The target was a protein-tyrosine-phosphatase from Sauria, possibly just one domain of it, and the starting binder was an 88-residue minibinder. All structures and changes in binding described here were predicted, and none was measured.

Target sequence: KSTGEKEENVKKNRYKDILPFDHSRVKLTLKTPPQDSDYINANFIKGVHGPKAYVATQGPLANTVIDFWRMIWEYNVAVSTYLKPKTGCFLIS

Starting binder: EELYVYQAEILEREIIKEDKDRITYRLKLRFRDEKGEKEVIVEVTIYKKYSKKSVDIDGYIIGILWDPKKGRIKRAGALPKEFLALDQ

The predicted pose of the binder on its target:
Amino acid sequence: KSTGEKEENVKKNRYKDILPFDHSRVKLTLKTPPQDSDYINANFIKGVHGPKAYVATQGPLANTVIDFWRMIWEYNVAVSTYLKPKTGCFLIS
Amino acid sequence: EELYVYQAEILEREIIKEDKDRITYRLKLRFRDEKGEKEVIVEVTIYKKYSKKSVDIDGYIIGILWDPKKGRIKRAGALPKEFLALDQ
């Protein structure tokens, strides 16, 4: 069972069948009271200049918006591409 | 270094810069950590192309990265509320 399918993470996915690959999923470490989970529906995507050039992620939900901020600040993600309700691709700078 | 992420409430707002692509606000924010309510002043820039309805900061969710050791905001950002909408 992938990390996204775990009971505690089911509510964090916009669509139950669109889940991150475990081997390249973004892991969170910034603290967010009261949560301390490392999970977000997002994957690193390699590019010309390195293995973590982009992040592919879903549009944030009301219950994951803080996790979205955690990701942006931990990995210096630029919100410079189109954000779609199902998925988005963001540049890491 | 221990940093914490919070969602913050806007108490006061003032536009301090604006060009064709973006607006920078000075915001007075309130958030609550384990020790109680805090108020801070930050500058936040929103990009006009990310909000089709309004350039008003009230249409945004404000996040902050808090440094409790130094007692100040390290980063702040604004996310349009419409990004949370589920299109059917």
């Amino acid at each position: 069972k992938s990390t996204g399918e775990k009971e505690e993470n089911v509510k964090k996915n916009r669509y139950k069948d669109i889940l991150p690959f475990d081997h390249s999923r973004v892991k969170l470490t910034l603290k967010t009271p009261p949560q301390d989970s490392d999970y977000i529906n997002a994957n690193f995507i390699k590019g010309v200049h390195g293995p973590k050039a982009y992040v592919a992620t879903q549009g944030p939900l009301a219950n994951t918006v803080i996790d979205f901020w955690r990701m942006i600040w931990e990995y210096n993600v630029a919100v410079s591409t189109y954000l779609k309700p199902k998925t988005g691709c963001f540049l890491i700078s | 270094e221990e940093l914490y992420v919070y969602q913050a409430e806007i108490l006061e707002r003032e536009i301090i810069k604006e060009d064709k692509d973006r607006i920078t606000y000075r915001l007075k924010l309130r958030f609550r950590d384990e020790k109680g309510e805090k108020e801070v002043i930050v500058e936040v820039t929103i990009y006009k192309k990310y909000s089709k309805k309004s350039v008003d900061i009230d249409g945004y969710i404000i996040g902050i990265l808090w440094d409790p050791k130094k007692g100040r905001i390290k980063r702040a950002g604004a996310l349009p509320k419409e990004f949370l909408a589920l299109d059917q």

The binder's first strand lay along a target loop. Binder Val5 formed a backbone hydrogen bond with target Lys31 and nestled against Leu30, Ile66, Arg70 and Trp73, while binder Glu2 made a salt bridge to Lys31, and Tyr4 and Tyr6 rested on Pro33. From strands 5 and 6, binder Ile61, Leu65, Arg75 and Leu79 covered the target helix running through Val65 and Trp73. In the binder's tail, Leu84 met target Pro60, Leu61 and Val65, and Leu86 met Arg14.

## Design 1: Ala78Val

Ala78Val left predicted binding essentially unchanged. On binder strand 6, alanine had only grazed target Trp69, and the bulkier valine did no more. The starting design remained the parent sequence.

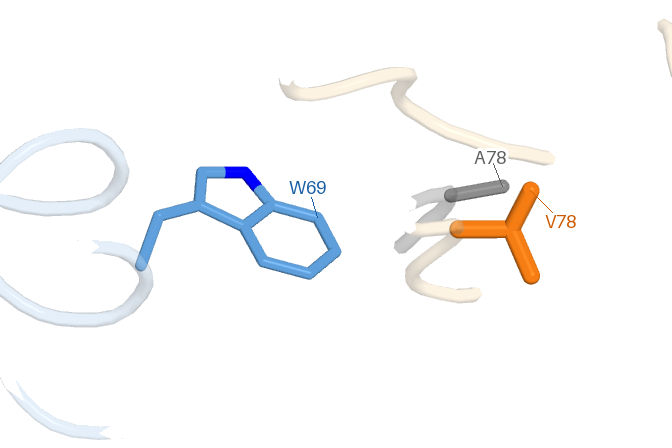
Ala78Val beside target Trp69, with the old side chain gray, the new one orange and target residues blue. Throughout, dashed lines are the polar contacts of just the one model drawn; some don't hold up in repeat predictions, and the text doesn't count them.

## Design 2: Tyr4Phe

Tyr4Phe was predicted to be harmless and was not kept. Either ring on binder strand 1 lay against target Lys31 and Pro33, suggesting that the hydroxyl added little.

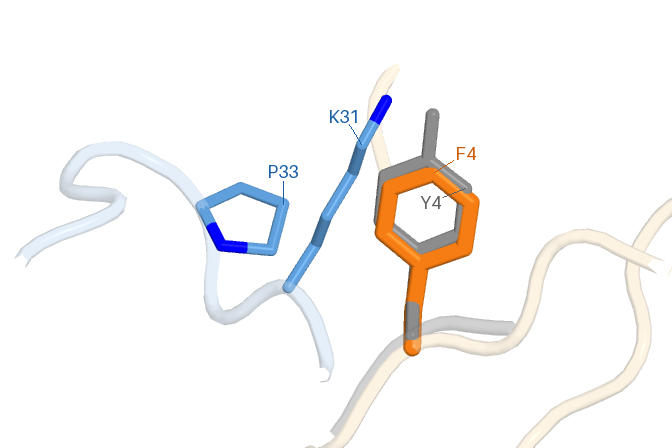
Tyr4Phe with target Lys31 and Pro33.

## Design 3: Tyr4Trp + Val5Glu

Tyr4Trp + Val5Glu greatly underperformed the parent sequence in silico. The binder could no longer be placed reliably, so its new contacts were unknown. Valine had sat among target Leu30, Ile66, Arg70 and Trp73, where burying a carboxylate would plausibly be costly, although the larger ring near Lys31 and Pro33 may also have interfered.

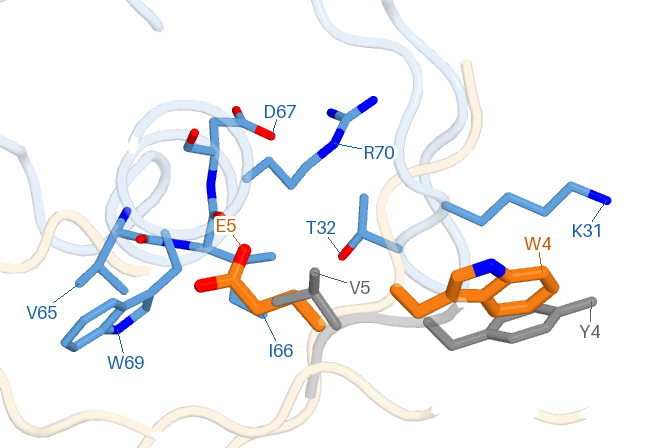
Tyr4Trp + Val5Glu overlaid on the parent pose, with target residues including Lys31, Ile66, Trp69 and Arg70.

## Design 4: Lys38Arg

Predicted binding was about the same with Lys38Arg, which was set aside. The substitution preserved a positive charge on binder strand 4, and neither residue had a lasting contact with the target.

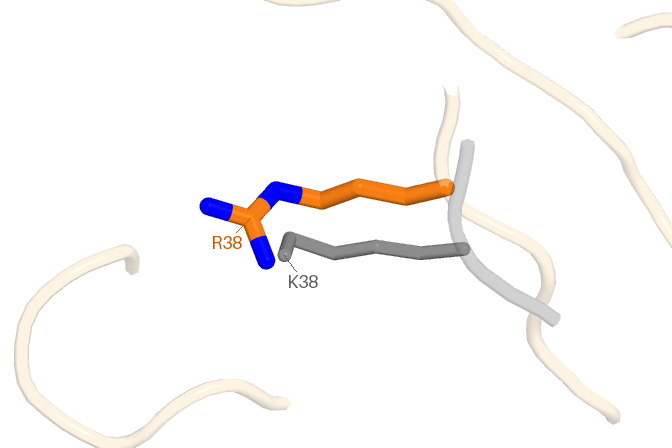
Lys38Arg, with no target residue near enough to be drawn.

## Design 5: Ile61Thr

With Ile61Thr, the modelled interface neither improved nor deteriorated, and the parent sequence stayed. Isoleucine on binder strand 5 had pressed against target Val65, whereas the smaller, more polar threonine only brushed Val65 and Trp69. Binder Tyr50 gained a contact with target Tyr82, perhaps offsetting the loss.

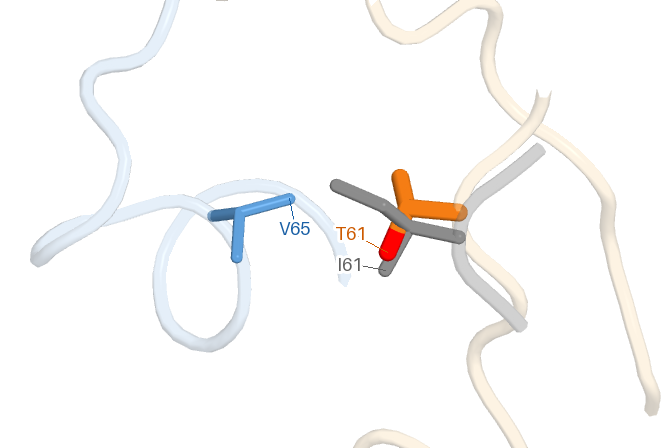
Ile61Thr next to target Val65.

## Design 6: Ala78Met + Phe83Trp

Ala78Met + Phe83Trp outperformed the starting design in silico and became the parent sequence. Methionine, like alanine, hardly reached target Trp69. In the binder's tail, however, phenylalanine had only skimmed target Arg14 and Pro60, while tryptophan settled against Pro60, Phe68, Val79, Ser80, Thr81, Lys84 and Pro85 and hydrogen-bonded to the backbone of Leu83. Binder Gln7, Tyr50 and Leu79 also gained contacts with target Trp69, Tyr82 and Val65, respectively.

An indole offers a broader surface than phenylalanine and a hydrogen-bond donor, which seemed to suit this pocket. Tryptophan was therefore the likelier contributor, but it was never tested alone.

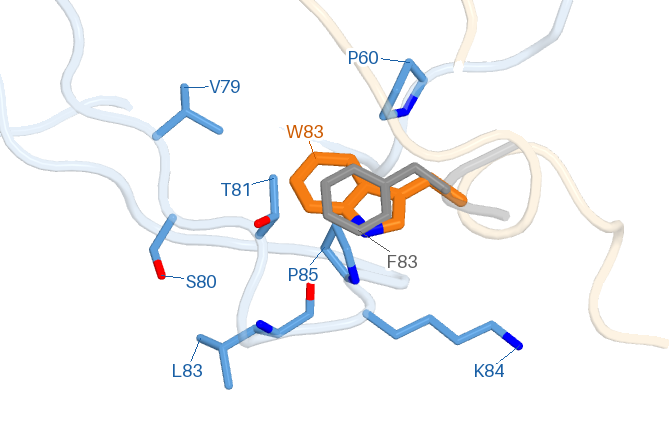
Phe83Trp among target Pro60, Val79, Ser80, Thr81, Leu83, Lys84 and Pro85.

## Design 7: Ile64Leu + Leu84Pro

Ile64Leu + Leu84Pro was predicted to impair binding severely. Both residues at binder position 64, on strand 5, made only slight contact with target Trp73. Leu84 had covered target Pro60, Leu61 and Ala62, and proline held none of these. Binder Pro80 and Trp83 also lost target Thr81 and Ser80, respectively. Proline's constrained backbone may have distorted the tail, though an effect from position 64 could not be excluded.

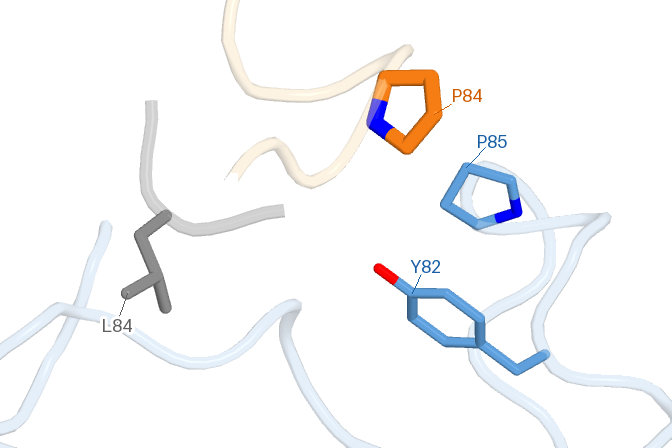
Leu84Pro with target Tyr82 and Pro85, the old binder overlaid on the new pose.

## Design 8: Ile64Lys + Glu82Arg

Predicted binding was sharply reduced by Ile64Lys + Glu82Arg, and no dependable pose emerged. Binder Ile64 and Glu82 had been only marginally in touch with target Trp73 and Lys84, so lost contacts explained little. Lysine may have unsettled the binder's sheet, or arginine may have been repelled by target Lys84.

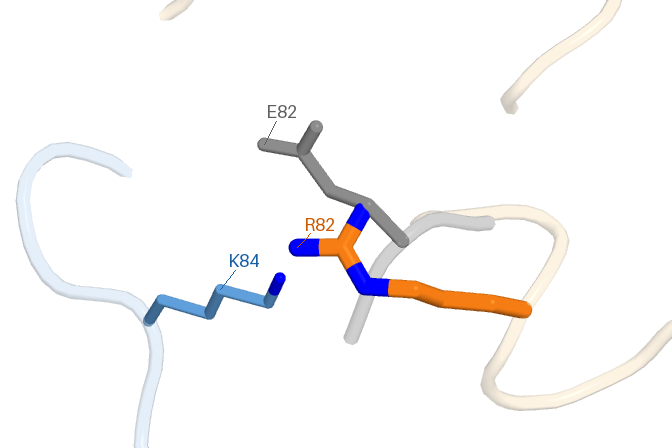
Glu82Arg near target Lys84, overlaid on the parent pose.

## Design 9: Arg75Trp + Ala85Gln

The modelled interface deteriorated markedly with Arg75Trp + Ala85Gln. Arginine on binder strand 6 had lain against target Trp73, which the new tryptophan scarcely met. Glutamine in the tail brushed target Arg14, where alanine had held no contact. Binder strand 1 also loosened: Val5 lost a backbone hydrogen bond to target Thr32, Tyr6 lost Pro33, and Gln7 lost Ile66. This suggested a shifted binder, without showing which substitution was responsible.

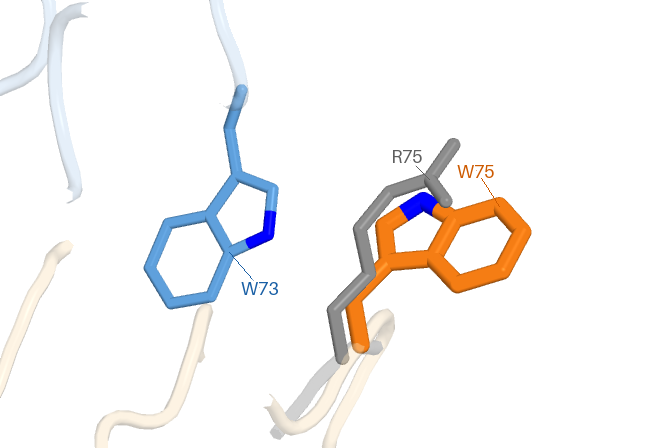
Arg75Trp beside target Trp73.

## Design 10: Leu3Ile + Asp87Asn

Leu3Ile + Asp87Asn was predicted to be very harmful. Binder Leu3 had lightly touched target Leu30 and Lys31, and isoleucine sat more firmly on Leu30. At the other end, binder Asp87 had formed a salt bridge with target Arg14, whereas neutral asparagine made no stable contact. Losing that charge pair was a plausible cause, though it was not isolated.

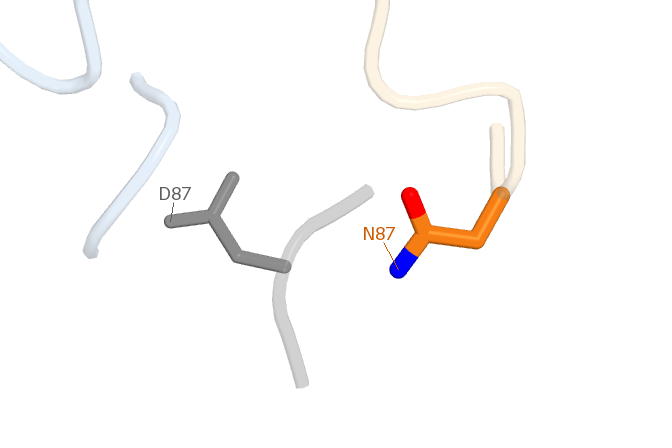
Asp87Asn with the old binder overlaid on the new pose and no target residue close enough to draw.

## Design 11: Glu82Phe

Glu82Phe performed on a par with the parent sequence in silico and was not adopted. The ring leaned on target Lys84, which glutamate had only grazed. The binder evidently did not need a negative charge here, and the added contact brought no clear benefit.

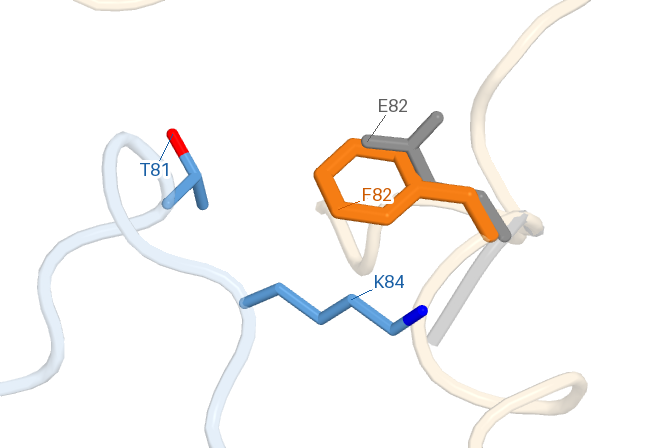
Glu82Phe with target Thr81 and Lys84.

## Design 12: Tyr6Phe + Ile46Val

Tyr6Phe + Ile46Val made no appreciable difference to predicted binding, so the parent sequence stood. Phenylalanine preserved the aromatic contact between binder strand 1 and target Pro33. Neither isoleucine nor valine at position 46, on strand 4, engaged the target consistently.

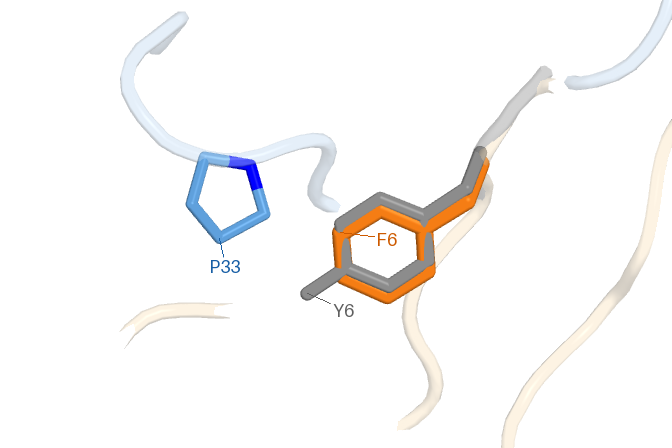
Tyr6Phe against target Pro33.

## Design 13: Arg75His + Leu86Trp

Arg75His + Leu86Trp was predicted to be harmless but was not carried forward. Histidine kept the binder's contact with target Trp73. Binder Leu86 had by now only a faint contact with target Arg14, and tryptophan spread across Arg14, Lys84, Pro85 and Lys86, while binder Trp83 lost target Ser80. Covering more of the target thus gave no net gain.

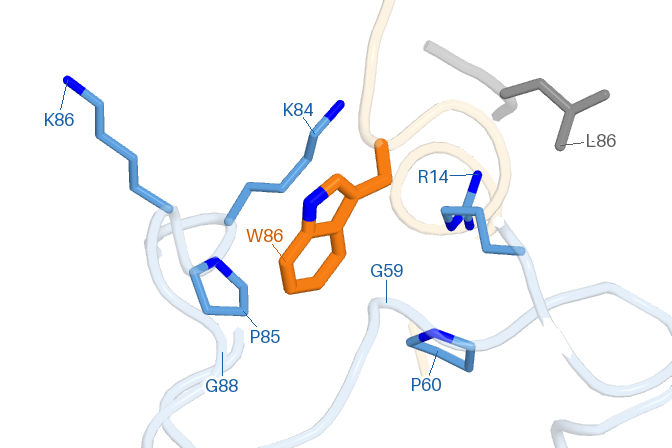
Leu86Trp with target residues including Arg14, Lys84, Pro85 and Lys86, the old binder overlaid on the new pose.

## Design 14: Gly77Ile

Gly77Ile underperformed the parent sequence in silico. Glycine on binder strand 6 had just skirted target Trp69 and Trp73. Isoleucine contacted both, along with Ile72, and binder Val5 gained Trp69. These added contacts did not account for the decline, although a branched side chain may have crowded the helix.

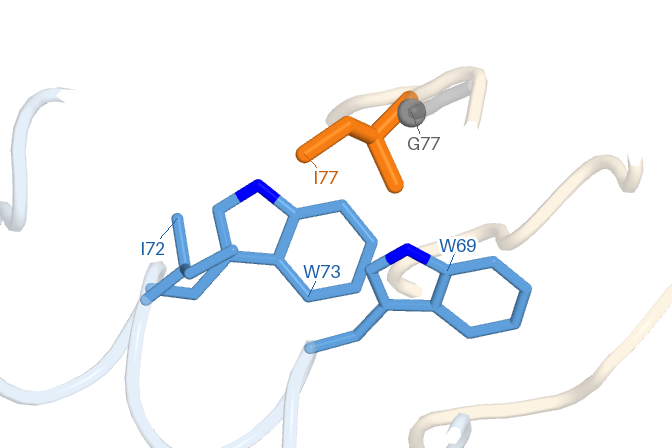
Gly77Ile facing target Trp69, Ile72 and Trp73.

## Design 15: Lys49Arg + Ala76Leu

Predicted binding improved with Lys49Arg + Ala76Leu, and both entered the parent sequence. In a binder loop, lysine had brushed target Tyr82, while arginine had no persistent contact in this model. On strand 6, leucine remained as peripheral to target Trp73 as alanine had been. The contacts did not explain the gain.

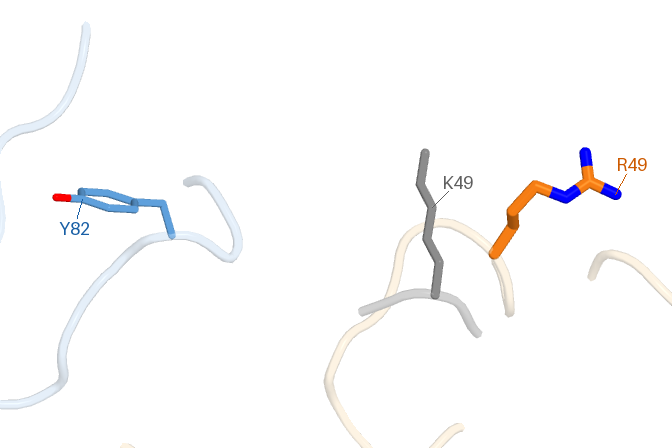
Lys49Arg near target Tyr82.

## Design 16: Ile64Ser + Trp83Met

Ile64Ser + Trp83Met fell far below the parent sequence in silico, leaving the binder's placement uncertain. Binder Trp83 had been seated against target Pro60, Phe68, Val79 and Leu83, and methionine lacks both its broad ring and its hydrogen-bond donor. Yet Ile64, despite only grazing target Trp73, had now been replaced in three badly affected designs, so it may have supported the binder's fold.

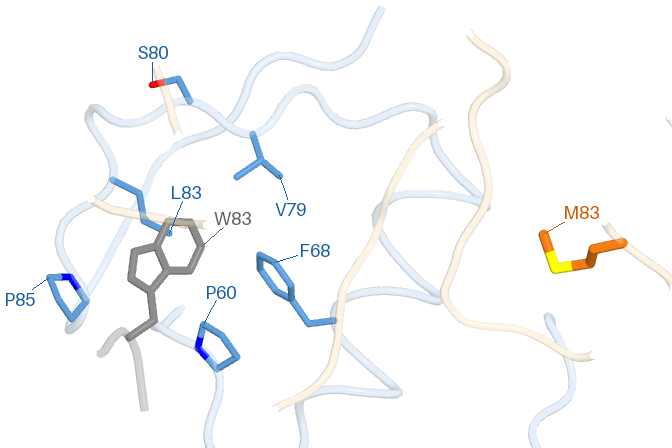
Trp83Met overlaid on the parent pose, with target residues including Pro60, Phe68, Val79 and Leu83.

## Design 17: Gly63Thr

Gly63Thr was predicted to be helpful and joined the parent sequence. Glycine on binder strand 5 had hardly reached target Trp69 and Trp73, whereas threonine fitted against both and against Ile66. Binder Ile61 lost target Trp69 and binder Leu84 lost Pro60, but filling this gap apparently mattered more. Threonine also suits a strand better than glycine does.

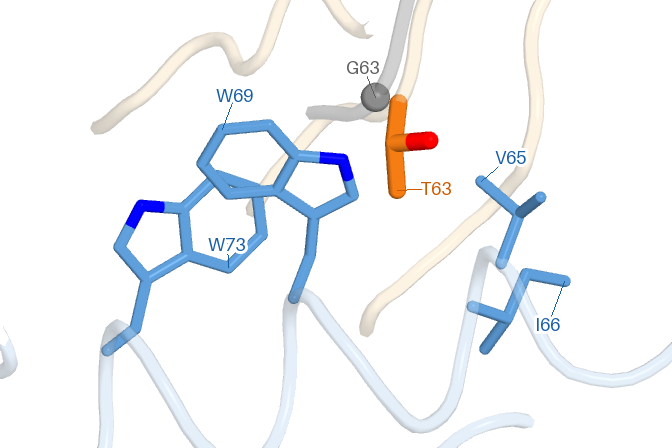
Gly63Thr with target Val65, Ile66, Trp69 and Trp73.

## Design 18: Val5Gln + Arg75Val

Val5Gln + Arg75Val was predicted to impair binding greatly and yielded no trustworthy pose. Binder Val5 had occupied the patch formed by target Leu30, Ile66, Arg70 and Trp73, with backbone hydrogen bonds to Lys31 and Thr32. Like glutamate earlier, glutamine may have been too long and polar there. Replacing binder Arg75, which had rested on Trp73, could also have contributed.

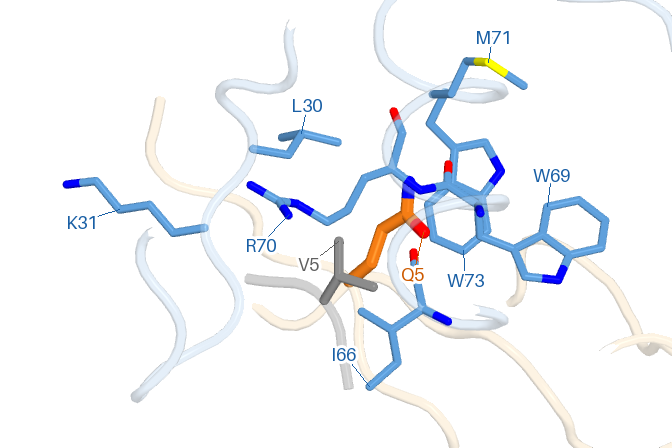
Val5Gln overlaid on the parent pose, with target residues including Leu30, Lys31, Ile66, Arg70 and Trp73.

## Design 19: Tyr50Glu

Tyr50Glu left predicted binding much as it was and was not retained. The tyrosine in this binder loop had rested on target Tyr82, and glutamate gave up the contact, suggesting that it was dispensable.

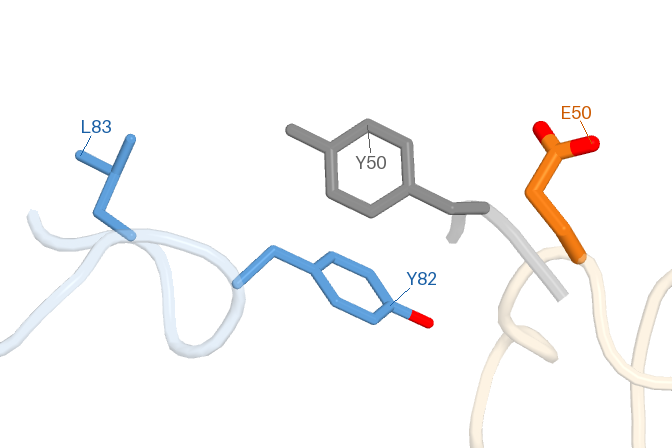
Tyr50Glu near target Tyr82 and Leu83.

## The final design and what the target favored

Design 17 was the best overall, carrying Lys49Arg + Gly63Thr + Ala76Leu + Ala78Met + Phe83Trp. It far outperformed the starting design in silico, and its interface was modelled with confidence.

Final binder: EELYVYQAEILEREIIKEDKDRITYRLKLRFRDEKGEKEVIVEVTIYKRYSKKSVDIDGYIITILWDPKKGRIKRLGMLPKEWLALDQ

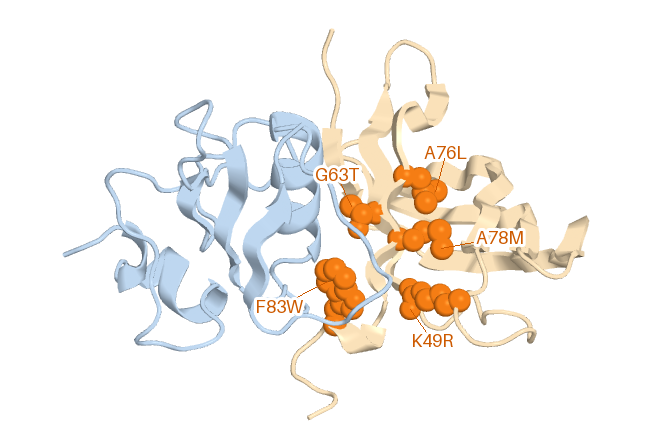
The final complex, with the target pale blue, the binder pale orange and side chains that differ from the start as orange spheres.

The predictions favored a binder that held the target in three places. Along the target's Lys31 loop, they favored backbone pairing, a compact hydrophobic residue at binder position 5, and aromatic rings at 4 and 6, with or without hydroxyls. Against the helix bearing Ile66, Trp69 and Trp73, they favored threonine over glycine at binder position 63, the only gain traced to a single substitution, but glycine over isoleucine at 77. Around target Pro60, the best design used binder Trp83 and Leu84, and it kept Asp87, which had earlier paired with target Arg14.

The predictions argued against long polar residues at binder position 5, proline at 84, methionine at 83, tryptophan or valine at 75, neutralizing Asp87 and replacing Ile64, although each warning came from paired substitutions. Extra aromatic contact at binder positions 82 and 86 brought no predicted gain, so where a side chain fitted seemed to matter more than how much of the target it touched.